The target is a putative methyltransferase of the YaeB family from Pseudoramibacter alactolyticus, possibly a single domain of the protein. The site spans several strands, their neighbouring loops and the edge of a helix, mixing small nonpolar side chains with polar and charged ones.

Target sequence: MTTITCQPIGIIRTAFTSRENTPRGVAAQNACGVIQMDPQYREAMADMHPGERYLVLFYFDRAKGFAQTVPIHGDGPMTGLFSTRAPNRPNPIGLTAITVESITDTQIAFRGADMMDGTPVLDIKPL

Starting nanobody: DVQLVESGGGLVQPGGSLRLSCAASESVLSKLNLAWYRQGPGEQRELVAVIIVSGRSNYADSVKGRFTISRDNAKNMVYLLMSNLRPEDTAVYYCNRLGEDPWGQGTQVTVSS

Predicted structure:
């Protein structure tokens, strides 16, 4: 089995410092954040524009371990992990759709933030 | 590089209010994403409020409902209005471009009876 290594391309900046105070779902739609991109990817950002929507792939760097079933919404029926978005998983990759609000040099300001401050960004793809 | 200068800190009693100010060395503050951070004794620097270029803002849960970040483009200023202050709000407060160097000297806020 071959190990796959990813390098972060940027870091999430938000006011959310714990999972408990990080908005989810509809509450996250108005939450703002900034992706601070590594400057080496400045040219890769060149065609991103305000109003456009992107999928941000990020790593739950604080997640530890996983179970193959988890309770839905914390107290619901036990559900197979891959039918959930639980952060504790074999590869704790998250994804969130964002809307770009502005781009200033290497900073992408966006709405739709459901990530904690300091979360590593793995990739960005158009929605 | 834009230099950011914090001011307005001081000693207040619990329940009191302060307004911190962030000034820039250039008239470009309206075009920057900015955050207020704080660092208490023996603690790591933490982000407490963000304002992005569009004016949208977010707050750490520990300050939500008590602190308000705002931008005055005509005066080229960003403010942090702090209300109902608590002893745990005691810290040096910094205005910064979301973690980018350089950092200012900060402004001390001390909440004590």
């Amino acid at each position: 089995m071959t190990t796959i290594t990813c390098q972060p391309i940027g870091i999430i900046r938000t006011a959310f410092t714990s999972r408990e105070n990080t908005p989810r779902g509809v509450a996250a739609q108005n939450a703002c954040g900034v992706i601070q991109m590594d400057p080496q990817y400045r040219e890769a950002m060149a065609d991103m524009h305000p109003g456009e929507r992107y999928l941000v792939l990020f790593y739950f760097d604080r997640a530890k371990g996983f179970a193959q079933t988890v309770p839905i919404h914390g107290d619901g029926p036990m559900t197979g992990l891959f039918s959930t978005r639980a952060p504790n998983r074999p590869n704790p990759i998250g994804l969130t759709a964002i809307t770009v609000e502005s781009i200033t040099d290497t900073q992408i300001a966006f709405r739709g933030a459901d990530m904690m401050d300091g979360t590593p960004v793995l990739d960005i793809k158009p929605l | 590089d834009v230099q950011l200068v914090e001011s307005g800190g001081g000693l207040v009693q619990p329940g009191g209010s302060l307004r911190l100010s962030c000034a820039a060395s250039e008239s470009v503050l309206s075009k920057l994403n900015l955050a207020w951070y704080r660092q208490g004794p023996g603690e790591q620097r933490e982000l407490v409020a963000v304002i992005i270029v569009s004016g949208r803002s977010n707050y750490a849960d520990s300050v939500k409902g008590r602190f308000t970040i705002s931008r005055d483009n005509a005066k080229n200023m960003v403010y942090l209005l702090m209300s109902n202050l608590r002893p745990e709000d005691t810290a040096v407060y910094y205005c910064n471009r979301l973690g980018e160097d350089p950092w200012g000297q900060g402004t001390q806020v001390t909440v004590s009876s």

Residues are numbered sequentially along each chain, not by an antibody scheme. Every structure here is a model, and whether a mutation strengthens, weakens or maintains binding is decided by computation, not measurement. Each round mutates the running best, which is initially the starting nanobody.

## Round 1: position 33

The binder changes from N to D at position 33, in CDR1. N33 rests against target V34 and hydrogen-bonds to target Q107.

Predicted affinity decreases sharply, and the mutation is dropped. The complex cannot be modelled reliably. Aspartate keeps the shape of asparagine but has no side-chain hydrogen-bond donor, and its charge may be costly beside a nonpolar valine.

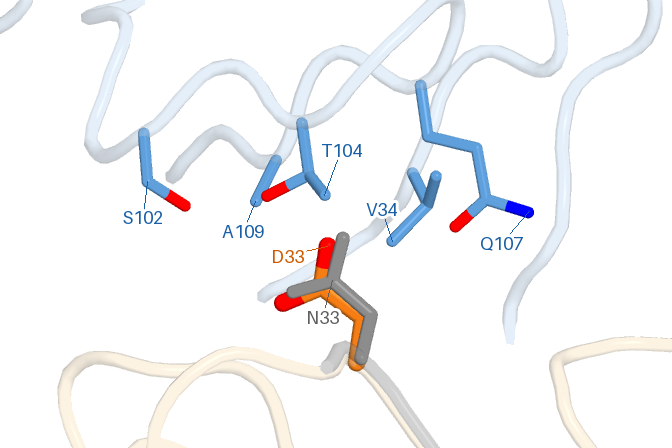
N to D at position 33 near target V34 and Q107, with the old side chain gray, the new one orange and target residues blue. Only one of the repeated predictions is pictured each time, with dashes for its possible hydrogen bonds; the description keeps to bonds found in a majority of the models.

## Round 2: position 58

The mutation is N to K at position 58, in CDR2. The asparagine lies against target F16 and C32 and hydrogen-bonds to the backbone of C32.

The result is a large decrease in predicted affinity, so N58 stays. No trustworthy binding arrangement emerges. A long, positively charged lysine probably fits poorly where a short side chain meets the target backbone.

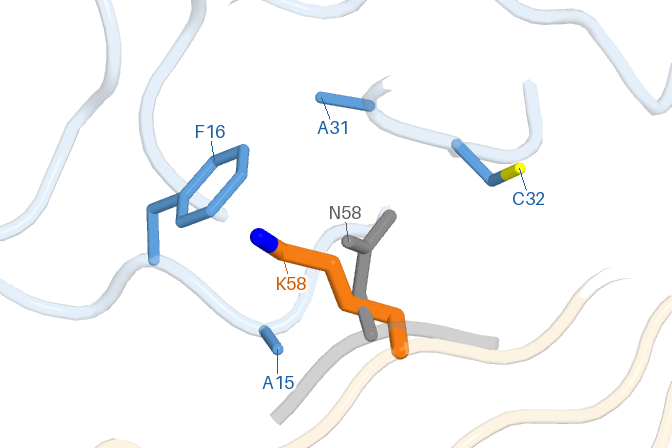
N to K at position 58, with target A15, F16, A31 and C32.

## Round 3: position 58

Next is N to D at position 58, replacing the same asparagine that touches target F16 and hydrogen-bonds to the backbone of target C32.

Predicted affinity increases, and D58 enters the running best. Aspartate keeps the contacts with F16 and C32, hydrogen bond included, while binder V53 gains a contact with target S102. A short side chain that accepts hydrogen bonds well may suit this stretch of backbone, though the unchanged local contacts leave the cause uncertain.

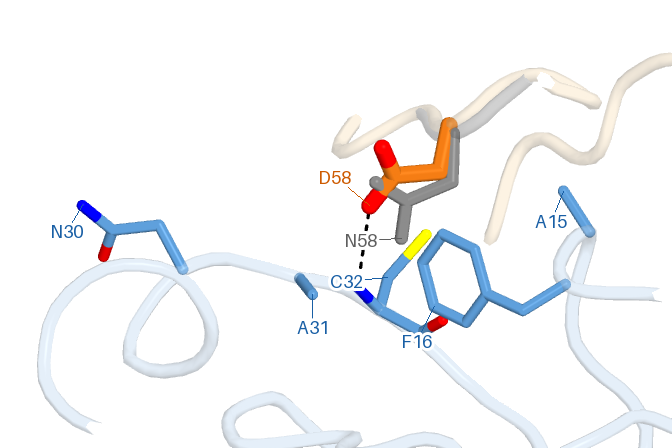
N to D at position 58, with target F16, N30 and C32.

## Round 4: position 57

The binder changes from S to T at position 57, a CDR2 residue that only grazes target C32.

Predicted affinity falls steeply, and serine is retained. Threonine grazes C32 just as serine does, so the contacts do not explain the loss. Its branch next to the backbone might disturb the shape of the loop.

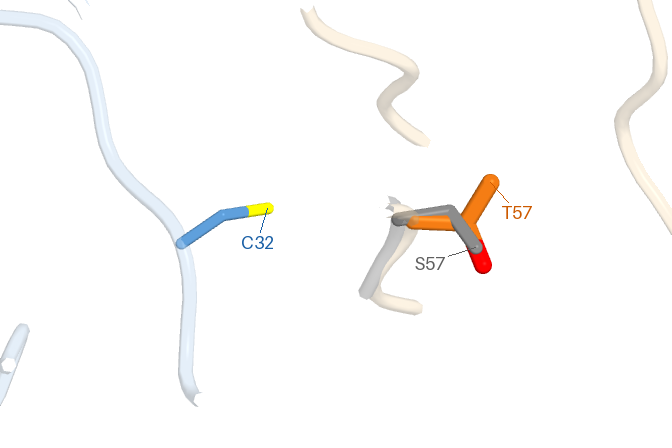
S to T at position 57, with target C32.

## Round 5: positions 58, 59 and 98

This round combines D to Y at position 58, Y to V at position 59 and L to Y at position 98. Binder D58 touches target F16 and hydrogen-bonds to the C32 backbone, and Y59 brushes target A15. In CDR3, L98 lies against target R13 and V34, with a backbone hydrogen bond to R13.

Predicted affinity decreases greatly, and none of the mutations is kept. The model finds no dependable placement for the binder. Either new tyrosine could crowd the interface, but no single change can be blamed.

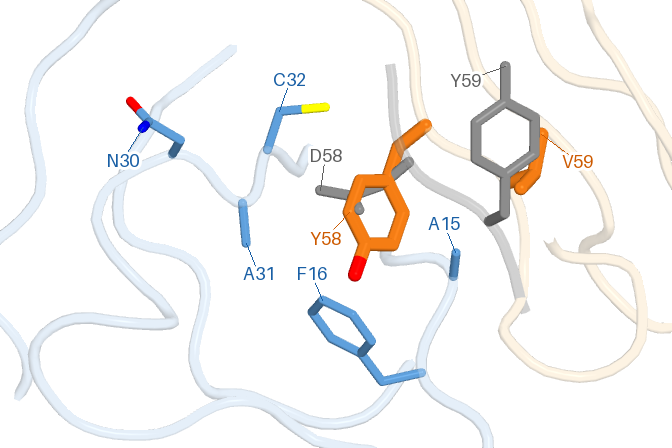
D to Y at position 58 and Y to V at position 59, with target A15, F16 and C32.

## Round 6: position 50

The mutation is V to Q at position 50, in CDR2. The valine makes only faint contact with target A15 and C32.

A large drop in predicted affinity leaves V50 in place. The binder's position on the target becomes uncertain. Light contact need not mean spare room, and a longer, polar glutamine may be hard to accommodate between these small residues.

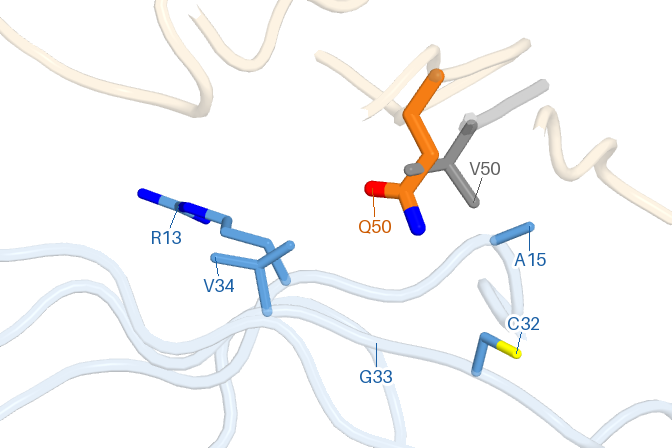
V to Q at position 50, with target A15, C32 and V34.

## Round 7: position 56

The binder changes from R to Q at position 56, in CDR2. R56 touches target C32, E101 and R111. It forms a salt bridge with E101 but also brings its positive charge close to that of R111.

Predicted affinity decreases sharply, and arginine stays. Glutamine keeps only the contact with R111. Binder S54 also loses its hydrogen bond to target E101, and binder V53 leaves target S102. Glutamine seems to give up the salt bridge and the C32 contact with little in return.

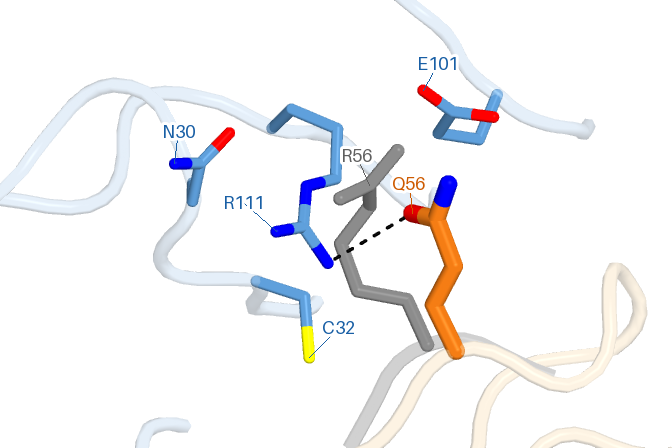
R to Q at position 56, with target C32, E101 and R111.

## Round 8: positions 33, 56 and 59

The mutations are N to L at position 33, R to S at position 56 and Y to H at position 59. Binder N33 meets target V34 and Q107, R56 meets target C32, E101 and R111, and Y59 skims target A15.

The combination brings a large decrease in predicted affinity and is discarded. No reliable complex is obtained. Leucine cannot make the side-chain hydrogen bond to Q107, and serine has little of arginine's reach, but their effects cannot be separated from each other or from histidine's.

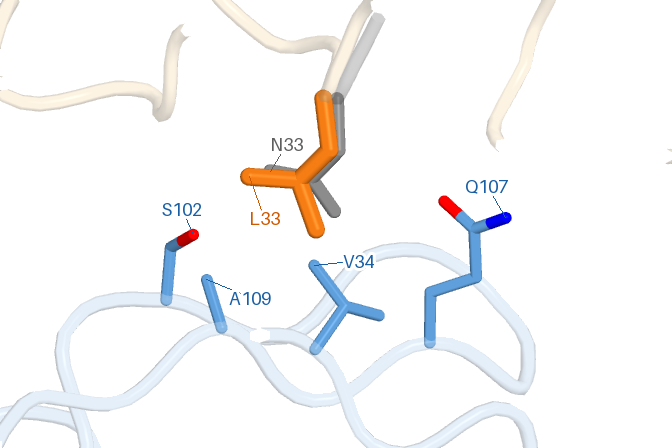
N to L at position 33, with target V34, Q107 and A109.

## Round 9: position 56

Here the mutation is R to L at position 56. The arginine lies against target C32, paired with target E101 and close to the like charge of target R111.

Predicted affinity increases, and L56 is carried forward. Leucine sits against C32 and R111, so the salt bridge proves dispensable in the model. Both leucine and glutamine remove the likely repulsion from R111, but only leucine keeps the C32 contact, which suggests that nonpolar packing makes the difference.

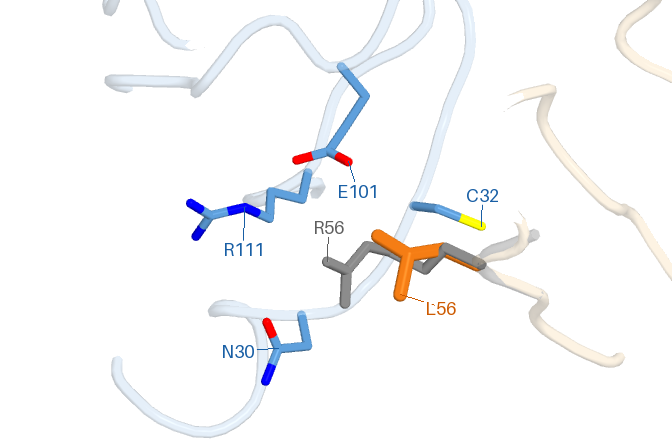
R to L at position 56, with target C32, E101 and R111.

## Round 10: position 59

The binder changes from Y to F at position 59, where the tyrosine just reaches target A15.

Predicted affinity is essentially unchanged, and the running best keeps Y59. Phenylalanine makes the same marginal contact. Elsewhere, binder L98 gains a backbone hydrogen bond to target Q36, while binder E100 loses touch with Q36. The tyrosine hydroxyl appears to contribute little.

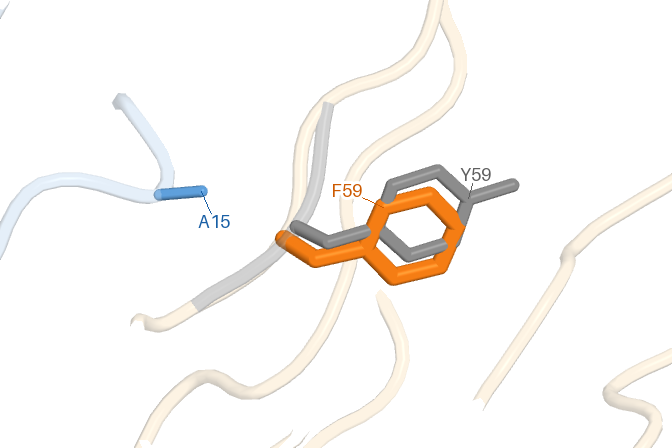
Y to F at position 59, with target A15.

## Round 11: positions 53, 59 and 98

This round combines V to I at position 53, Y to H at position 59 and L to M at position 98. Binder V53 touches target S102, and Y59 grazes target A15. L98 rests on target R13 and V34 and hydrogen-bonds to R13 through its backbone.

Predicted affinity rises, and all three mutations join the running best. I53 now meets target T104 instead of S102, while H59 and M98 keep their predecessors' contacts. The longer isoleucine or the flexible methionine may fit more closely, but neither is tested alone. H59 also appears in round 8, so it neither ensures a gain nor readily explains that loss.

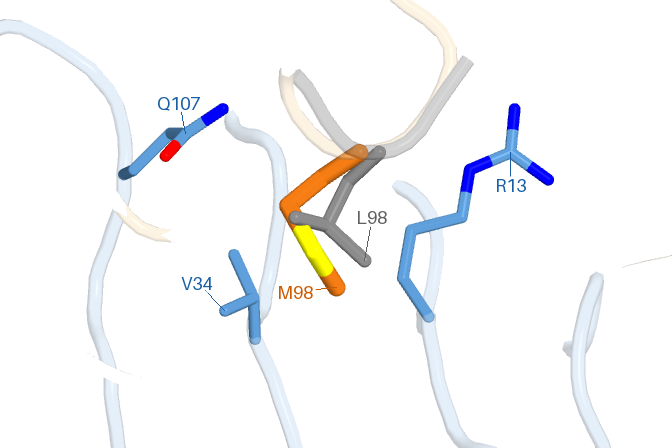
L to M at position 98, with target R13, V34 and Q107.

## Round 12: position 57

The mutation is S to F at position 57, whose serine lies at the fringe of target C32.

Predicted affinity holds roughly steady, and S57 remains. Despite its size, phenylalanine makes no more than glancing contact with C32, so it probably points away from the target. Bulk alone is therefore an unlikely reason for the loss with threonine in round 4.

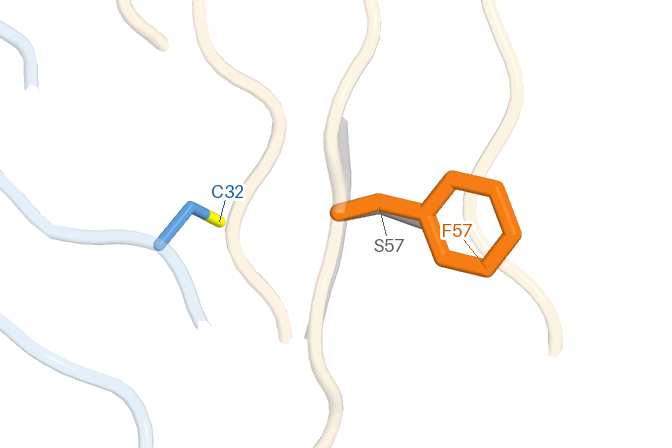
S to F at position 57, with target C32.

## Round 13: position 58

The binder changes from D to S at position 58. The aspartate lies against target F16 and C32 and hydrogen-bonds to the C32 backbone.

There is little change in predicted affinity, so the running best keeps D58. Serine gives up the packing against F16 and C32 but preserves the hydrogen bond, and binder A60 gains a contact with target A15. A short polar side chain able to make this bond seems to matter more than a negative charge.

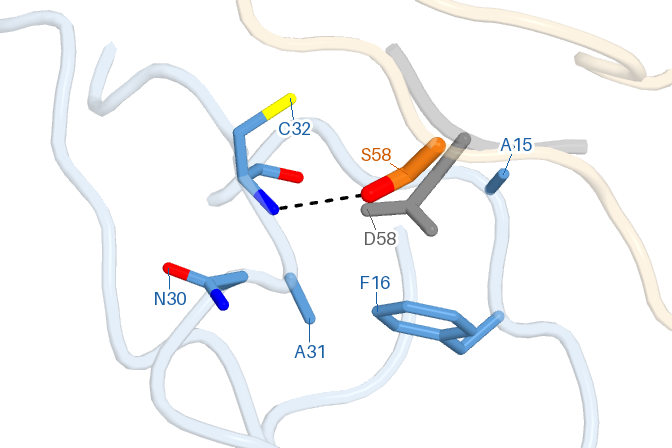
D to S at position 58, with target A15, F16 and C32.

## Round 14: position 54

Next is S to I at position 54, in CDR2. The serine sits against target E101 and hydrogen-bonds to it.

Predicted affinity decreases by a wide margin, and S54 stays. The modelled complex is too uncertain to read contacts from. Isoleucine probably deprives E101 of a hydrogen-bond partner while pressing nonpolar bulk against its charge.

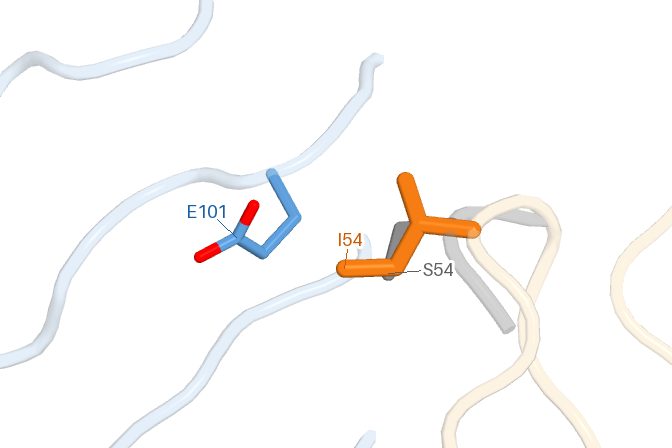
S to I at position 54, with target E101.

## Round 15: positions 53, 56 and 100

The mutations are I to F at position 53, L to S at position 56 and E to R at position 100. Binder I53 touches target T104, L56 lies against target C32 and R111, and E100 in CDR3 meets target Q36.

Together they cause a large decrease in predicted affinity, and all are dropped. F53 shifts to target S102, S56 hydrogen-bonds to R111 but leaves C32, and R100 only brushes target Q36 and Q107. Binder S54 and D58 also lose their packing against target E101 and C32, respectively. Thinner coverage of C32 echoes round 7, though no mutation is isolated here.

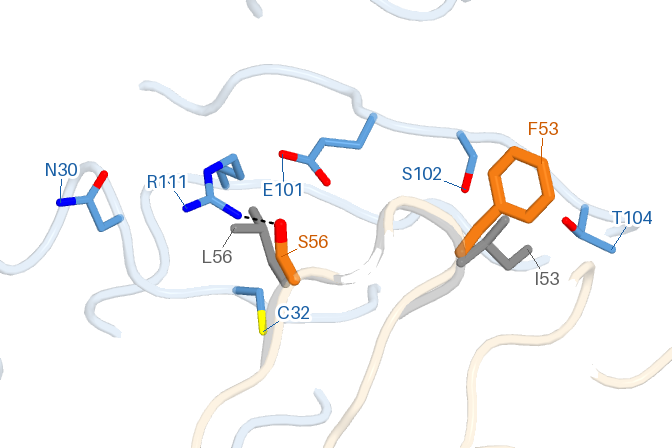
L to S at position 56 and I to F at position 53, with target C32, S102, T104 and R111.

## Round 16: position 52

The binder changes from I to W at position 52, in CDR2. The isoleucine nestles among target C32, E101 and A109.

Predicted affinity drops sharply, and I52 is retained. No convincing bound arrangement is found. Tryptophan's broad, rigid rings are probably too large for the space isoleucine fills.

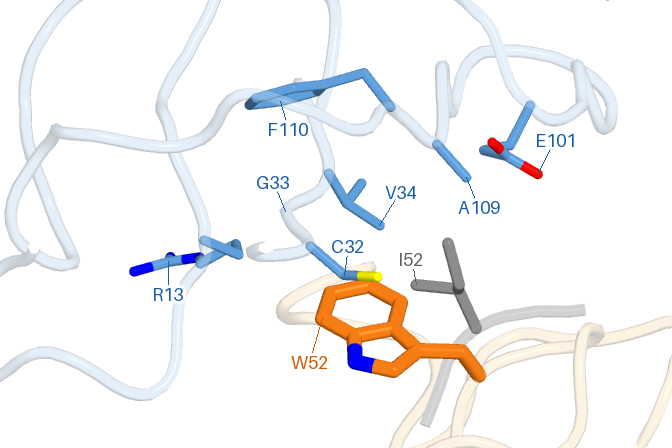
I to W at position 52, with target C32, V34, E101 and A109.

## Round 17: position 52

The mutation is I to R at position 52, again replacing the side chain that rests among target C32, E101 and A109.

The decrease in predicted affinity is large, and isoleucine stays. The binder cannot be placed with confidence. Arginine could in principle pair with E101, but its length and charge probably suit neither the small C32 and A109 nor the nearby target R111.

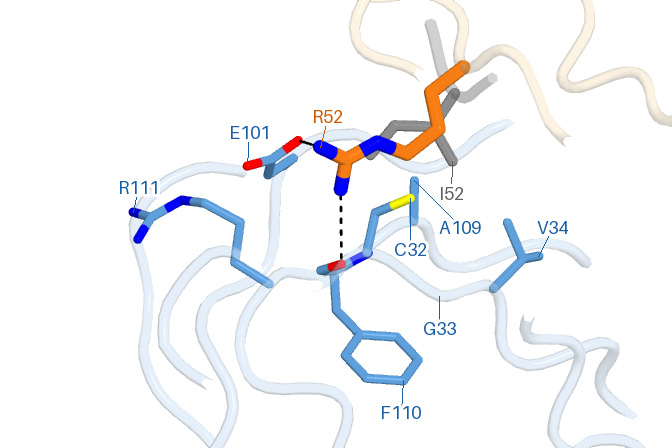
I to R at position 52, with target C32, E101, A109 and R111.

## The final design

The best design overall is the one from round 11: DVQLVESGGGLVQPGGSLRLSCAASESVLSKLNLAWYRQGPGEQRELVAVIIISGLSDHADSVKGRFTISRDNAKNMVYLLMSNLRPEDTAVYYCNRMGEDPWGQGTQVTVSS

It differs from the start by V to I at position 53, R to L at position 56, N to D at position 58, Y to H at position 59 and L to M at position 98. Its predicted affinity is far higher, and its interface is modelled with confidence.

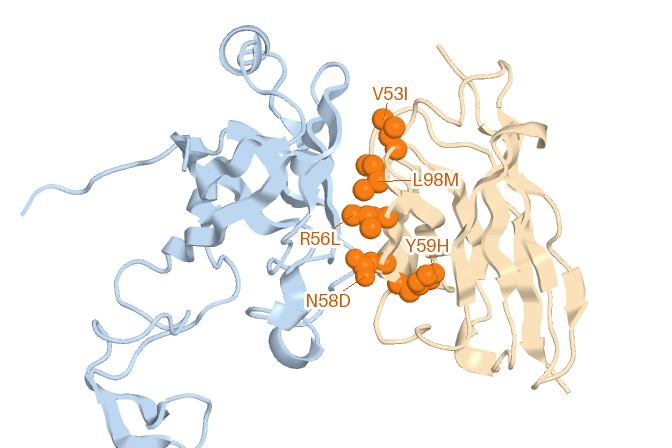
The final complex, with the target pale blue, the binder pale orange and side chains that differ from the start as orange spheres.

## What this target wants

The predictions favor a CDR2 that fits closely around target C32. Binder position 52 suits a compact nonpolar residue such as isoleucine, and position 56 does best with leucine against target C32 and R111. Short polar residues complete the patch: serine at 54 to hydrogen-bond to target E101, and aspartate or serine at 58 for the C32 backbone.

Beyond CDR2, the favored design keeps N33 against target V34 and Q107, and M98 against target R13 and V34. The backbones of binder R97 and M98 hydrogen-bond to target Q107 and R13, respectively. Binder L47, I53, D61 and E100 add contacts with target T14 and A15, T104, N21 and Q36, in that order, though none is tested alone. Binder position 59 appears to accept several ring side chains.

The predictions argue against aspartate at binder position 33, glutamine at 50 or 56, tryptophan or arginine at 52, isoleucine at 54, threonine at 57 and lysine at 58. Overall, they favor modest nonpolar side chains over the target's small residues, with short hydrogen-bonding ones alongside.